# Swapping side chains on a minibinder for shikimate kinase

An arginine, carried on a loop and followed by a proline and a leucine, was the landmark of this site on a Bacteroidota shikimate kinase. Nearby lay a glycine-rich loop of the kind that cradles nucleotide phosphates in such enzymes.

Target sequence: MKIFLVGYMGCGKSRMGKKLASKLERPFIDLDELIQTKHQATIPEIFAARGENGFREIERDTLQKSAIANNTIVSTGGGAPCFFDNMEWMNKNGLTIFIDPPEKVLADRLINAKAERPLIKGKSYDELLAFIHEKLAERRFFYEQAKIALKGVDLTVEEVVEAIEKENLEY

Starting minibinder, 65 residues: MSEAVEKFVSYLEDGKFLNNPISPYSPEIYSAFKFLEKELKKFKTREEKKKFFLKVMLDVMSDED

This is the structural model for those sequences.
Amino acid sequence: MKIFLVGYMGCGKSRMGKKLASKLERPFIDLDELIQTKHQATIPEIFAARGENGFREIERDTLQKSAIANNTIVSTGGGAPCFFDNMEWMNKNGLTIFIDPPEKVLADRLINAKAERPLIKGKSYDELLAFIHEKLAERRFFYEQAKIALKGVDLTVEEVVEAIEKENLEY
Amino acid sequence: MSEAVEKFVSYLEDGKFLNNPISPYSPEIYSAFKFLEKELKKFKTREEKKKFFLKVMLDVMSDED
């Protein structure tokens, strides 16, 4: 069964996905990296060439039509669950895990990356918290459709494995 | 790909984006374009402007870690 990690930026999807894949001895794929490899271009370059709708169609097709092995751990970009039927498709084709740390944890992680993120560079901590709250409120409708939601501050790979095992016993 | 990026940078610098009363873009993309229109003027070379455009669009389009 495929495992899909969803969540907002700074939630640690790829870091946790790599740890989970190592722990379970399964392959790992970052969907954004797969898109960029298949198209031999960065995501902003794909946007410039194909527009916003073109990128989202490429994202959907890469997610739903790629030959991904059934035991693969897939981290998705934060937007992927929010477009088309992607979240519904992932729930039908695998186990979905929403990495949902507290908003203060997200803000702490993003403030440390502020120099790399021009859209948040000029924000105070409180402005960043408000920005995260507003954006996450828009996206929660999609992320909360995941089969598993995990709210830990310092979520461990062992906690994720325990949640997966518990979910499988209930099916 | 570089030519498509250059066309977008020129489009934003011309100010035509803000004069369009109906945006065909999502709110996130629209906000990024408003930000870029103001900030691109701070760079002196076309290469710096293109790099900054790509950096901002990466931020708004890909929100991984």
């Amino acid at each position: 069964m495929k495992i899909f990690l969803v969540g907002y930026m700074g939630c640690g999807k790829s870091r946790m996905g790599k740890k989970l894949a190592s722990k379970l001895e399964r392959p790992f794929i970052d969907l954004d990296e797969l898109i960029q490899t298949k198209h031999q271009a960065t995501i902003p370059e794909i946007f410039a060439a194909r527009g916003e709708n073109g990128f989202r169609e490429i994202e959907r097709d890469t997610l739903q039509k790629s030959a991904i092995a059934n035991n693969t751990i897939v981290s998705t970009g934060g937007g992927a669950p929010c477009f088309f039927d992607n979240m519904e498709w992932m729930n039908k084709n695998g186990l979905t895990i929403f990495i949902d740390p507290p908003e203060k944890v997200l803000a702490d992680r993003l403030i440390n990356a502020k120099a790399e993120r021009p859209l948040i560079k000029g924000k105070s901590y409180d402005e960043l918290l408000a920005f995260i709250h507003e954006k996450l409120a828009e996206r929660r409708f999609f992320y909360e459709q995941a089969k598993i939601a995990l709210k830990g501050v310092d979520l461990t790979v062992e906690e994720v494995v325990e949640a997966i095992e518990k979910e499988n016993l209930e099916y | 790909m570089s030519e498509a990026v250059e066309k977008f940078v020129s489009y934003l610098e011309d100010g035509k984006f803000l004069n369009n009363p109906i945006s065909p873009y999502s709110p996130e993309i629209y906000s990024a374009f408003k930000f870029l229109e103001k900030e691109l003027k701070k760079f002196k070379t076309r290469e710096e402007k293109k790099k900054f455009f790509l950096k901002v669009m990466l931020d708004v389009m890909s929100d991984e870690d």

Every structure here, and every gain, loss or tie, was a computational estimate rather than a measurement. Each step made one or more swaps in the parent, the best design up to that point, and was judged against it.

## Step 1: D59L

The binder's Asp59, in helix 3, lay against the target's Arg117, Pro118 and Leu119, with a salt bridge to Arg117 and a hydrogen bond to the Leu119 backbone. The entry for D59L was a predicted regression from the parent. No reliable pose emerged. Leucine can make neither polar interaction, which probably mattered. The swap was dropped.

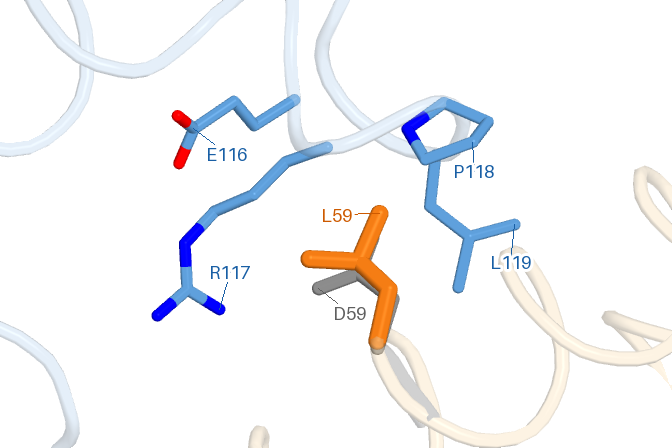
D59L overlaid on the parent's pose near Arg117 and Leu119, with the old side chain gray, the new one orange and target residues blue. Dashes in these pictures mark polar contacts in a single prediction; some don't hold up in repeat predictions, and the text doesn't count them.

## Step 2: F35N

Phe35, in binder helix 2, rested on the target's Pro118 and Leu119. In this binder, F35N sharply reduced predicted binding. The complex could not be modelled with confidence, plausibly because a small amide made a poor cover for this nonpolar patch. Phe35 stayed.

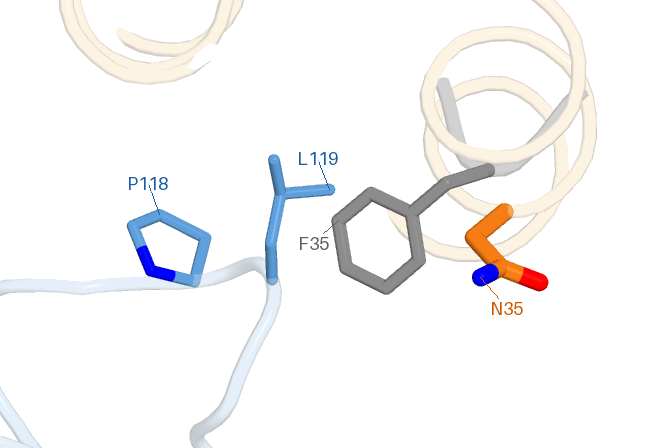
F35N overlaid on the parent's pose beside the target's Pro118 and Leu119.

## Step 3: E64N

Glu64, in the binder's tail, only grazed the target's Met9 and Arg117. Honestly, the E64N mutant looked like an improvement in the predictions. Asn64 hydrogen-bonded to Arg117 through both backbone and side chain. A shorter, neutral residue may have fitted better near the target's acidic Asp30 and Asp32. This variant became the parent.

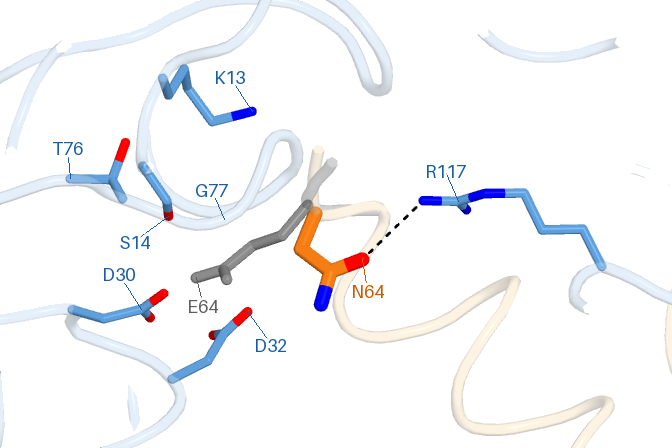
E64N with the target's Asp30, Asp32 and Arg117.

## Step 4: S62T

Ser62, at the end of binder helix 3, made only glancing contact with the target's Asp32 and Ile43. With S62T made, the binder was expected to bind about equally well. Threonine kept a hydroxyl and packed against both residues, so there seemed to be room for a methyl group but little reward. The parent stood.

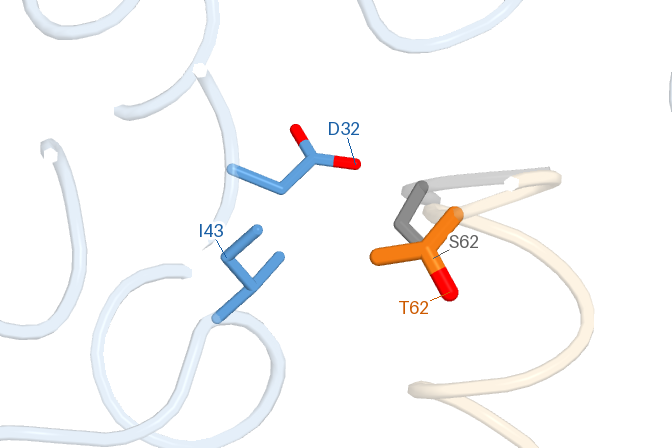
S62T beside the target's Asp32 and Ile43.

## Step 5: D59I

The binder's Asp59 still lay along the target's Arg117 to Leu119, with its salt bridge and hydrogen bond. D59I went down as a large predicted regression, and no trustworthy pose was found. Like leucine, isoleucine offered no polar group, and its branching close to the backbone may have fitted the helix less well. It was discarded.

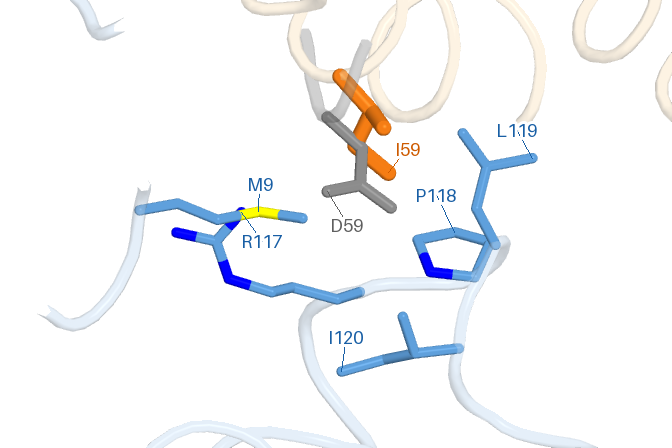
D59I overlaid on the parent's pose near the target's Arg117, Pro118 and Leu119.

## Step 6: L58M

Leu58, in binder helix 3, packed on the target's Pro44. L58M boosted this binder's computed binding. Met58 reached Ile43 as well, suggesting that a longer, flexible chain followed the nonpolar surface better. The gain came even though the binder's Asp59 lost its Pro118 contact and its bond to the Leu119 backbone. Met58 was carried forward.

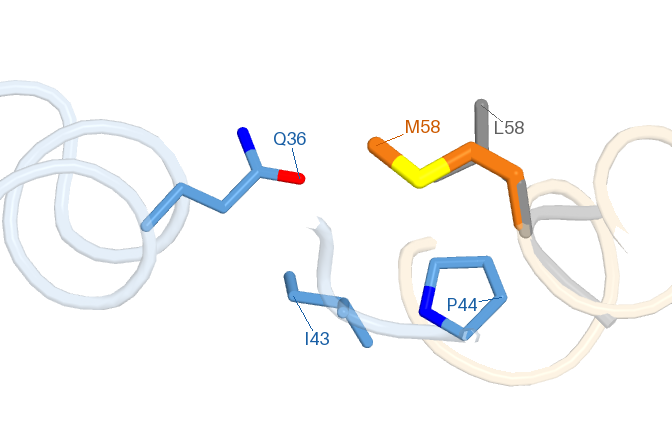
L58M with the target's Gln36, Ile43 and Pro44.

## Step 7: D59S

In the new parent, the binder's Asp59 simply packed on the target's Arg117. The D59S mutant frankly looked like a step backward in the model. Ser59 kept that contact, but the tail shifted: the binder's Asn64 lost its backbone bond to Arg117 and gained a bond to the target's Ser14. Serine, though polar, was perhaps too short to steady this region. It was not kept.

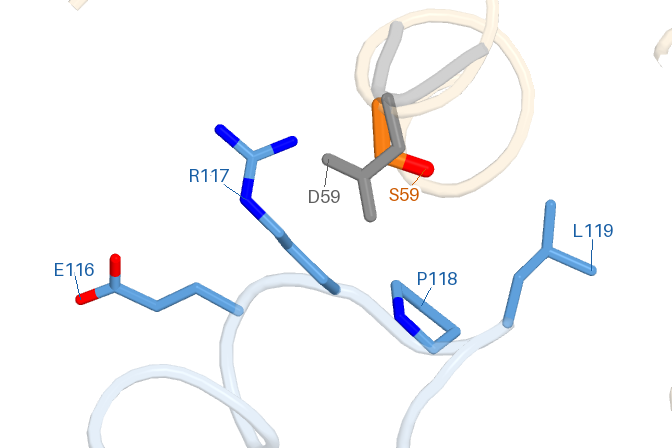
D59S beside the target's Glu116 through Leu119.

## Step 8: D65N

Asp65, the binder's last residue, hydrogen-bonded to the backbone of the target's Gly12, Lys13, Ser14 and Arg15. If D65N was made, the binder was predicted to bind worse. Asn65 left that loop and merely brushed Met9 and Arg117. Backbone NH groups arranged for phosphate suit an anion, so the lost charge was the likely cause. Asp65 stayed.

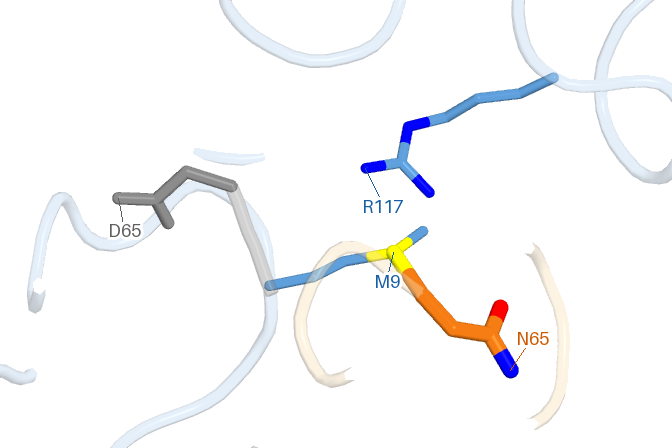
D65N near the target's Met9 and Arg117, with the old binder laid onto the new pose.

## Step 9: E28Y

Glu28, in binder helix 2, formed a salt bridge with the target's Lys135 but also sat near the like-charged Glu138. The entry for E28Y read as a computed regression. Tyr28 packed on Phe131 and Lys135, which apparently did not repay the lost ion pair. The parent was unchanged.

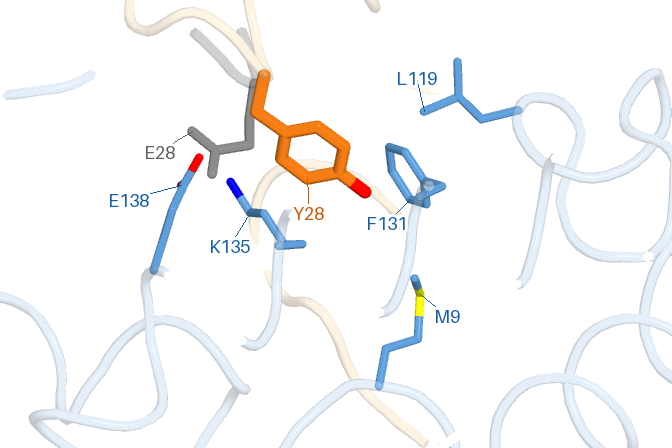
E28Y with the target's Phe131, Lys135 and Glu138.

## Step 10: Y25A

Tyr25, in the binder loop before helix 2, leaned on the target's Phe47. In this binder, Y25A reduced modelled binding. Ala25 no longer reached Phe47 and scarcely met Glu52, so losing the ring probably left a gap in the packing. Tyr25 was retained.

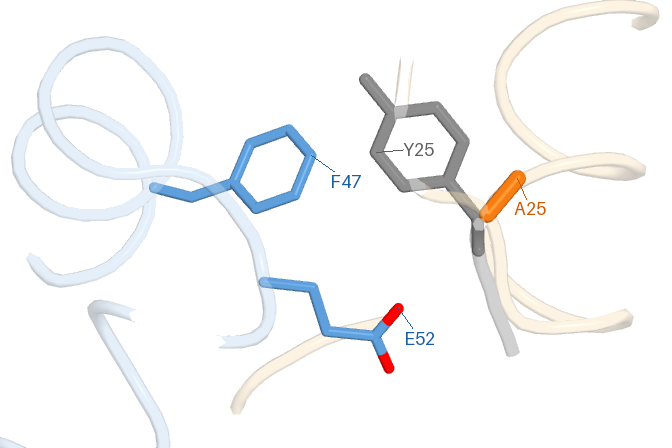
Y25A near the target's Phe47 and Glu52.

## Step 11: S62F

The binder's Ser62 now hydrogen-bonded to the target's Asp32. Honestly, S62F looked like a step backward for predicted binding. Phe62 spread across Asp32, Glu33, Gln36 and Ile43, but the hydrogen bond was gone, as was the distant salt bridge from the binder's Glu28 to Lys135. A bulky ring presumably suited this largely polar spot less than a small hydroxyl residue. The swap was dropped.

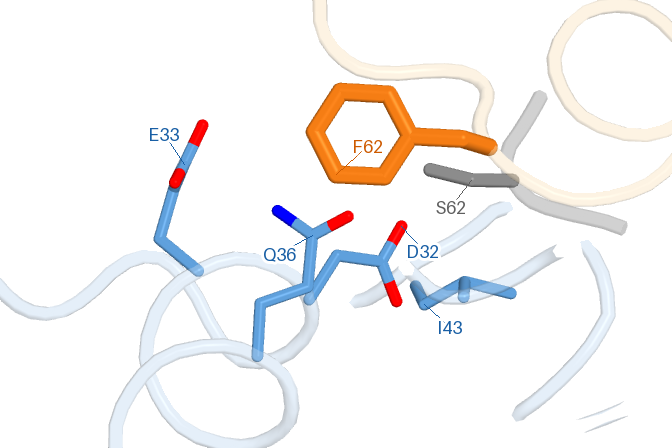
S62F with the target's Asp32, Glu33, Gln36 and Ile43.

## Step 12: A32R

Ala32, in binder helix 2, lay just within reach of the target's Leu119. With A32R made, the binder was expected to bind far worse. No dependable pose came back, and a long, charged chain beside a nonpolar residue was a plausible culprit. The parent stood.

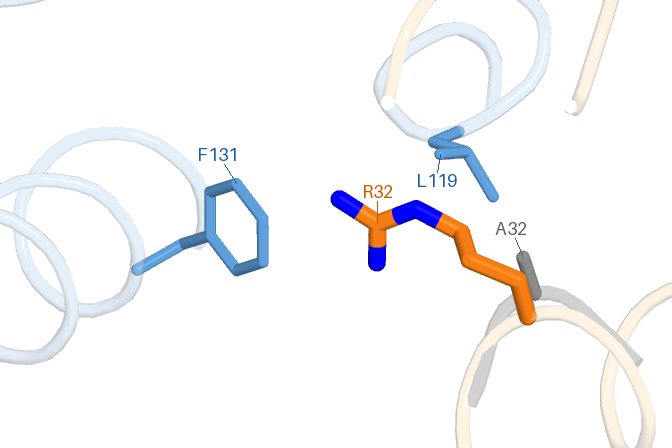
A32R near the target's Leu119 and Phe131.

## Step 13: F8M+D59Q

Phe8, in binder helix 1, packed on the target's Phe47 and Ala48, while the binder's Asp59 packed on Arg117. F8M+D59Q was entered as a predicted improvement. Met8 kept the same partners. Gln59 packed on Arg117 and Leu119 and restored the hydrogen bond to the Leu119 backbone. A polar chain with enough reach may have helped, but neither swap was tested alone, so the credit could not be divided. Both were carried forward.

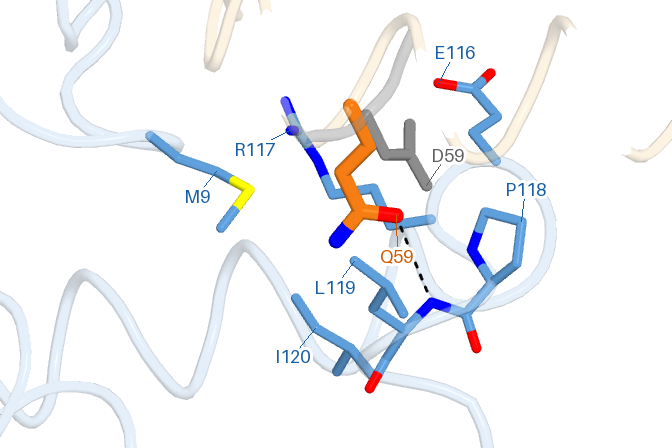
D59Q beside the target's Arg117, Pro118 and Leu119.

## Step 14: L54K

Leu54, in binder helix 3, rested on the target's Pro44. L54K raised this binder's predicted affinity. Lys54 kept that packing and added a salt bridge to Glu45, its hydrocarbon stem seemingly standing in for leucine while its tip reached the acid. Elsewhere, the binder's Glu28 gained a salt bridge to the target's Arg139, which may also have contributed. This became the parent.

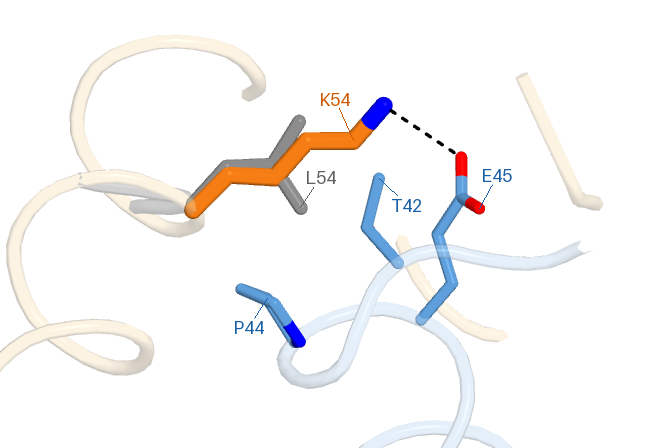
L54K with the target's Thr42, Pro44 and Glu45.

## Step 15: A32I

The binder's Ala32 still hardly touched the target's Leu119. In all honesty, the A32I mutant looked like a wash in the predictions. Ile32 packed on Leu119, but the binder's Phe35 lost contact with Pro118, so one nonpolar contact may have offset another. Isoleucine was tolerated where arginine had not been, but it was not adopted.

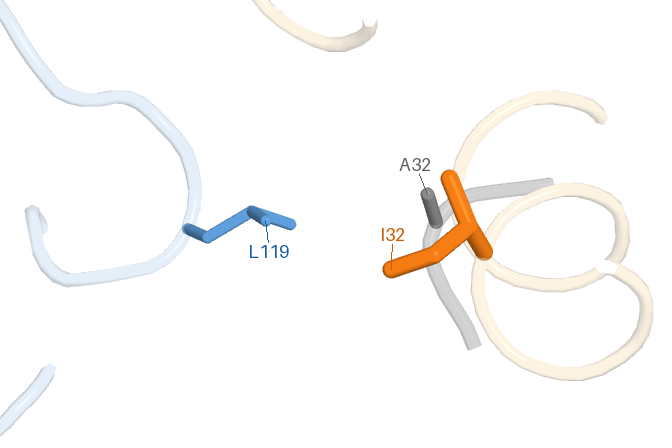
A32I beside the target's Leu119.

## Step 16: D63E

Asp63, in the binder's tail, packed on the target's Met9 and Gly78, shared a backbone hydrogen bond with Gly78 and formed a salt bridge with Arg139. If D63E was made, computed binding stayed about the same. Glu63 gave up Met9 but kept the rest, suggesting that charge mattered more than length. Asp63 remained.

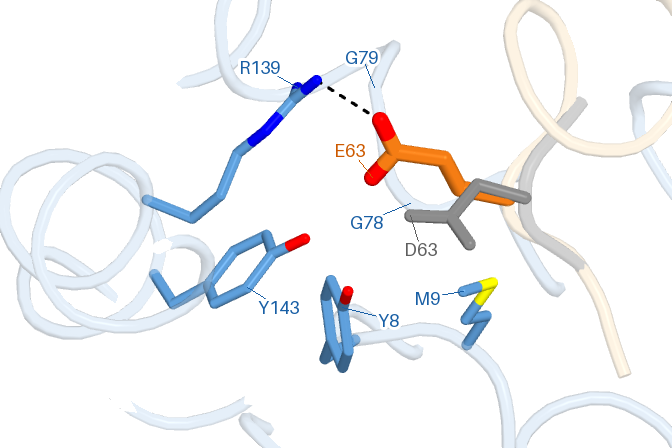
D63E with the target's Met9, Gly78 and Arg139.

## Step 17: E28Y+V56A

The binder's Glu28 paired with the target's Lys135 and Arg139, and Val56, in binder helix 3, packed on Pro118 and Leu119. The entry for E28Y+V56A was a modelled regression. Tyr28 traded the salt bridges for packing on Phe131 and Lys135, and Ala56 reached only Pro118. E28Y had already fared poorly alone in an earlier parent, so the cost of V56A, if any, was unclear. Neither was kept.

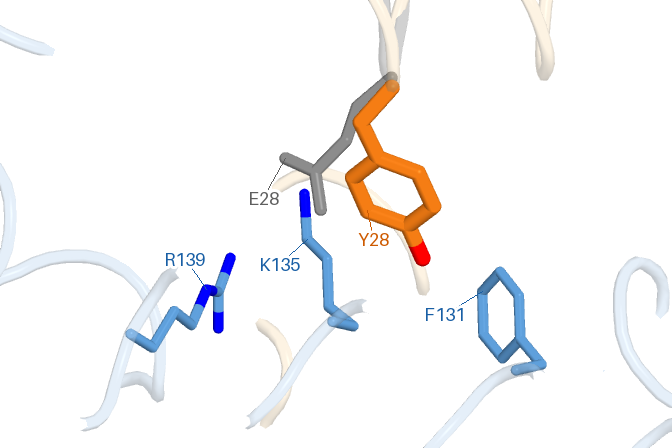
E28Y with the target's Phe131, Lys135 and Arg139.

## Step 18: E28K

The binder's Glu28 again started out paired with the target's Lys135 and Arg139. In this binder, E28K lowered predicted binding. Lys28 lost those pairings and placed a positive charge near Arg139. Together with the tyrosine results, this pointed to a preference for an acid. The parent stood.

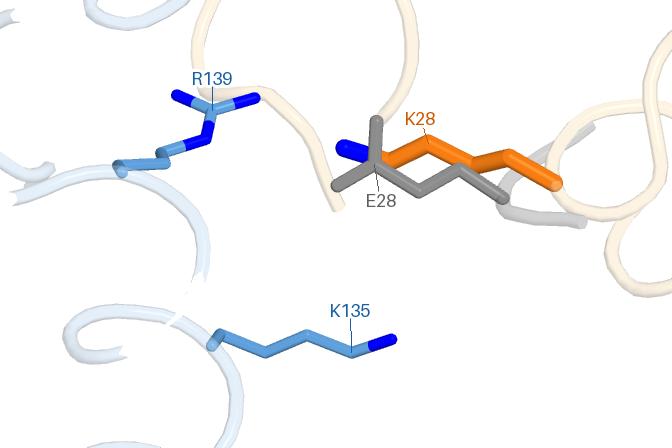
E28K beside the target's Lys135 and Arg139.

## Step 19: M8L+D65Q

The binder's Met8 touched the target's Ala48, and its Asp65 was bonded to the backbone from Gly12 to Arg15. Honestly, M8L+D65Q looked like a step backward in the calculations. Leu8 packed on Phe47 and Ala48, while Gln65 lost the hydrogen bonds and only skimmed the loop. The echo of D65N made the missing charge a likely suspect, though the swaps were not separated. Both were dropped.

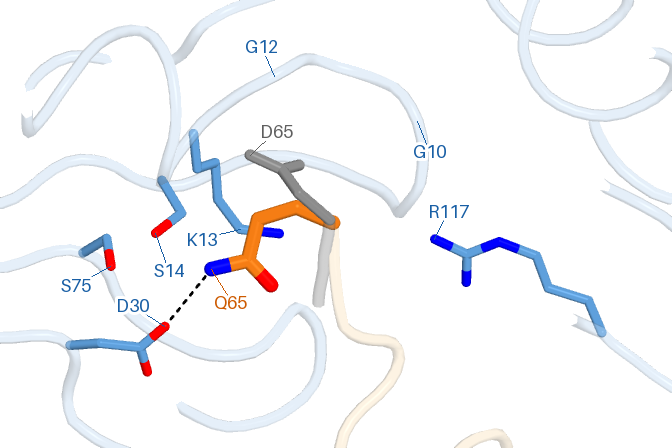
D65Q near the target's Gly10, Gly12, Lys13 and Ser14.

## The resulting design

The best design was the one from step 14, carrying F8M+L54K+L58M+D59Q+E64N. It had a confidently modelled interface and was predicted to bind far better than the start.

Final sequence: MSEAVEKMVSYLEDGKFLNNPISPYSPEIYSAFKFLEKELKKFKTREEKKKFFKKVMMQVMSDND

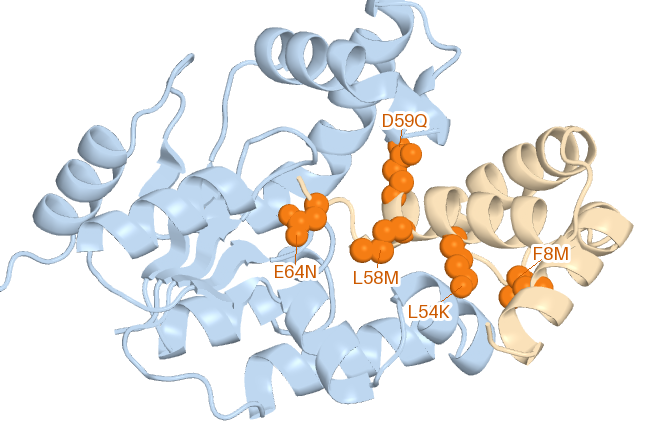
The whole final complex, with the target pale blue, the binder pale orange and side chains that differ from the start as orange spheres.

## What this target wants

The predictions favored acids at the target's anion-friendly sites: binder Asp65 in the Gly12 to Arg15 loop, Glu28 by Lys135 and Arg139, and either Asp or Glu at binder position 63, facing Arg139. Between those tail acids they preferred neutral Asn64, which ended up bonded to the target's Asp30, Asp32 and Arg117.

They also favored nonpolar cover on two target patches. The binder's Phe35 lay over Pro118 and Leu119, helped by Phe52 and Val56. Around Ile43, Pro44 and Phe47, the preferred binder residues were Met58 and Tyr25, alongside the untested Ile29, Phe33, Met57 and Met61, with Lys54 reaching out to the target's Glu45. Binder position 59 appeared to suit a polar chain able to reach the Leu119 backbone, although glutamine was only seen together with Met8. Position 62 suited Ser or Thr.

On the binder, the predictions argued against neutral amides at 65, tyrosine or lysine at 28, leucine, isoleucine or serine at 59, phenylalanine at 62, arginine at 32, and removing the rings at 25 or 35. Extra packing did not appear to repay a lost salt bridge or hydrogen bond.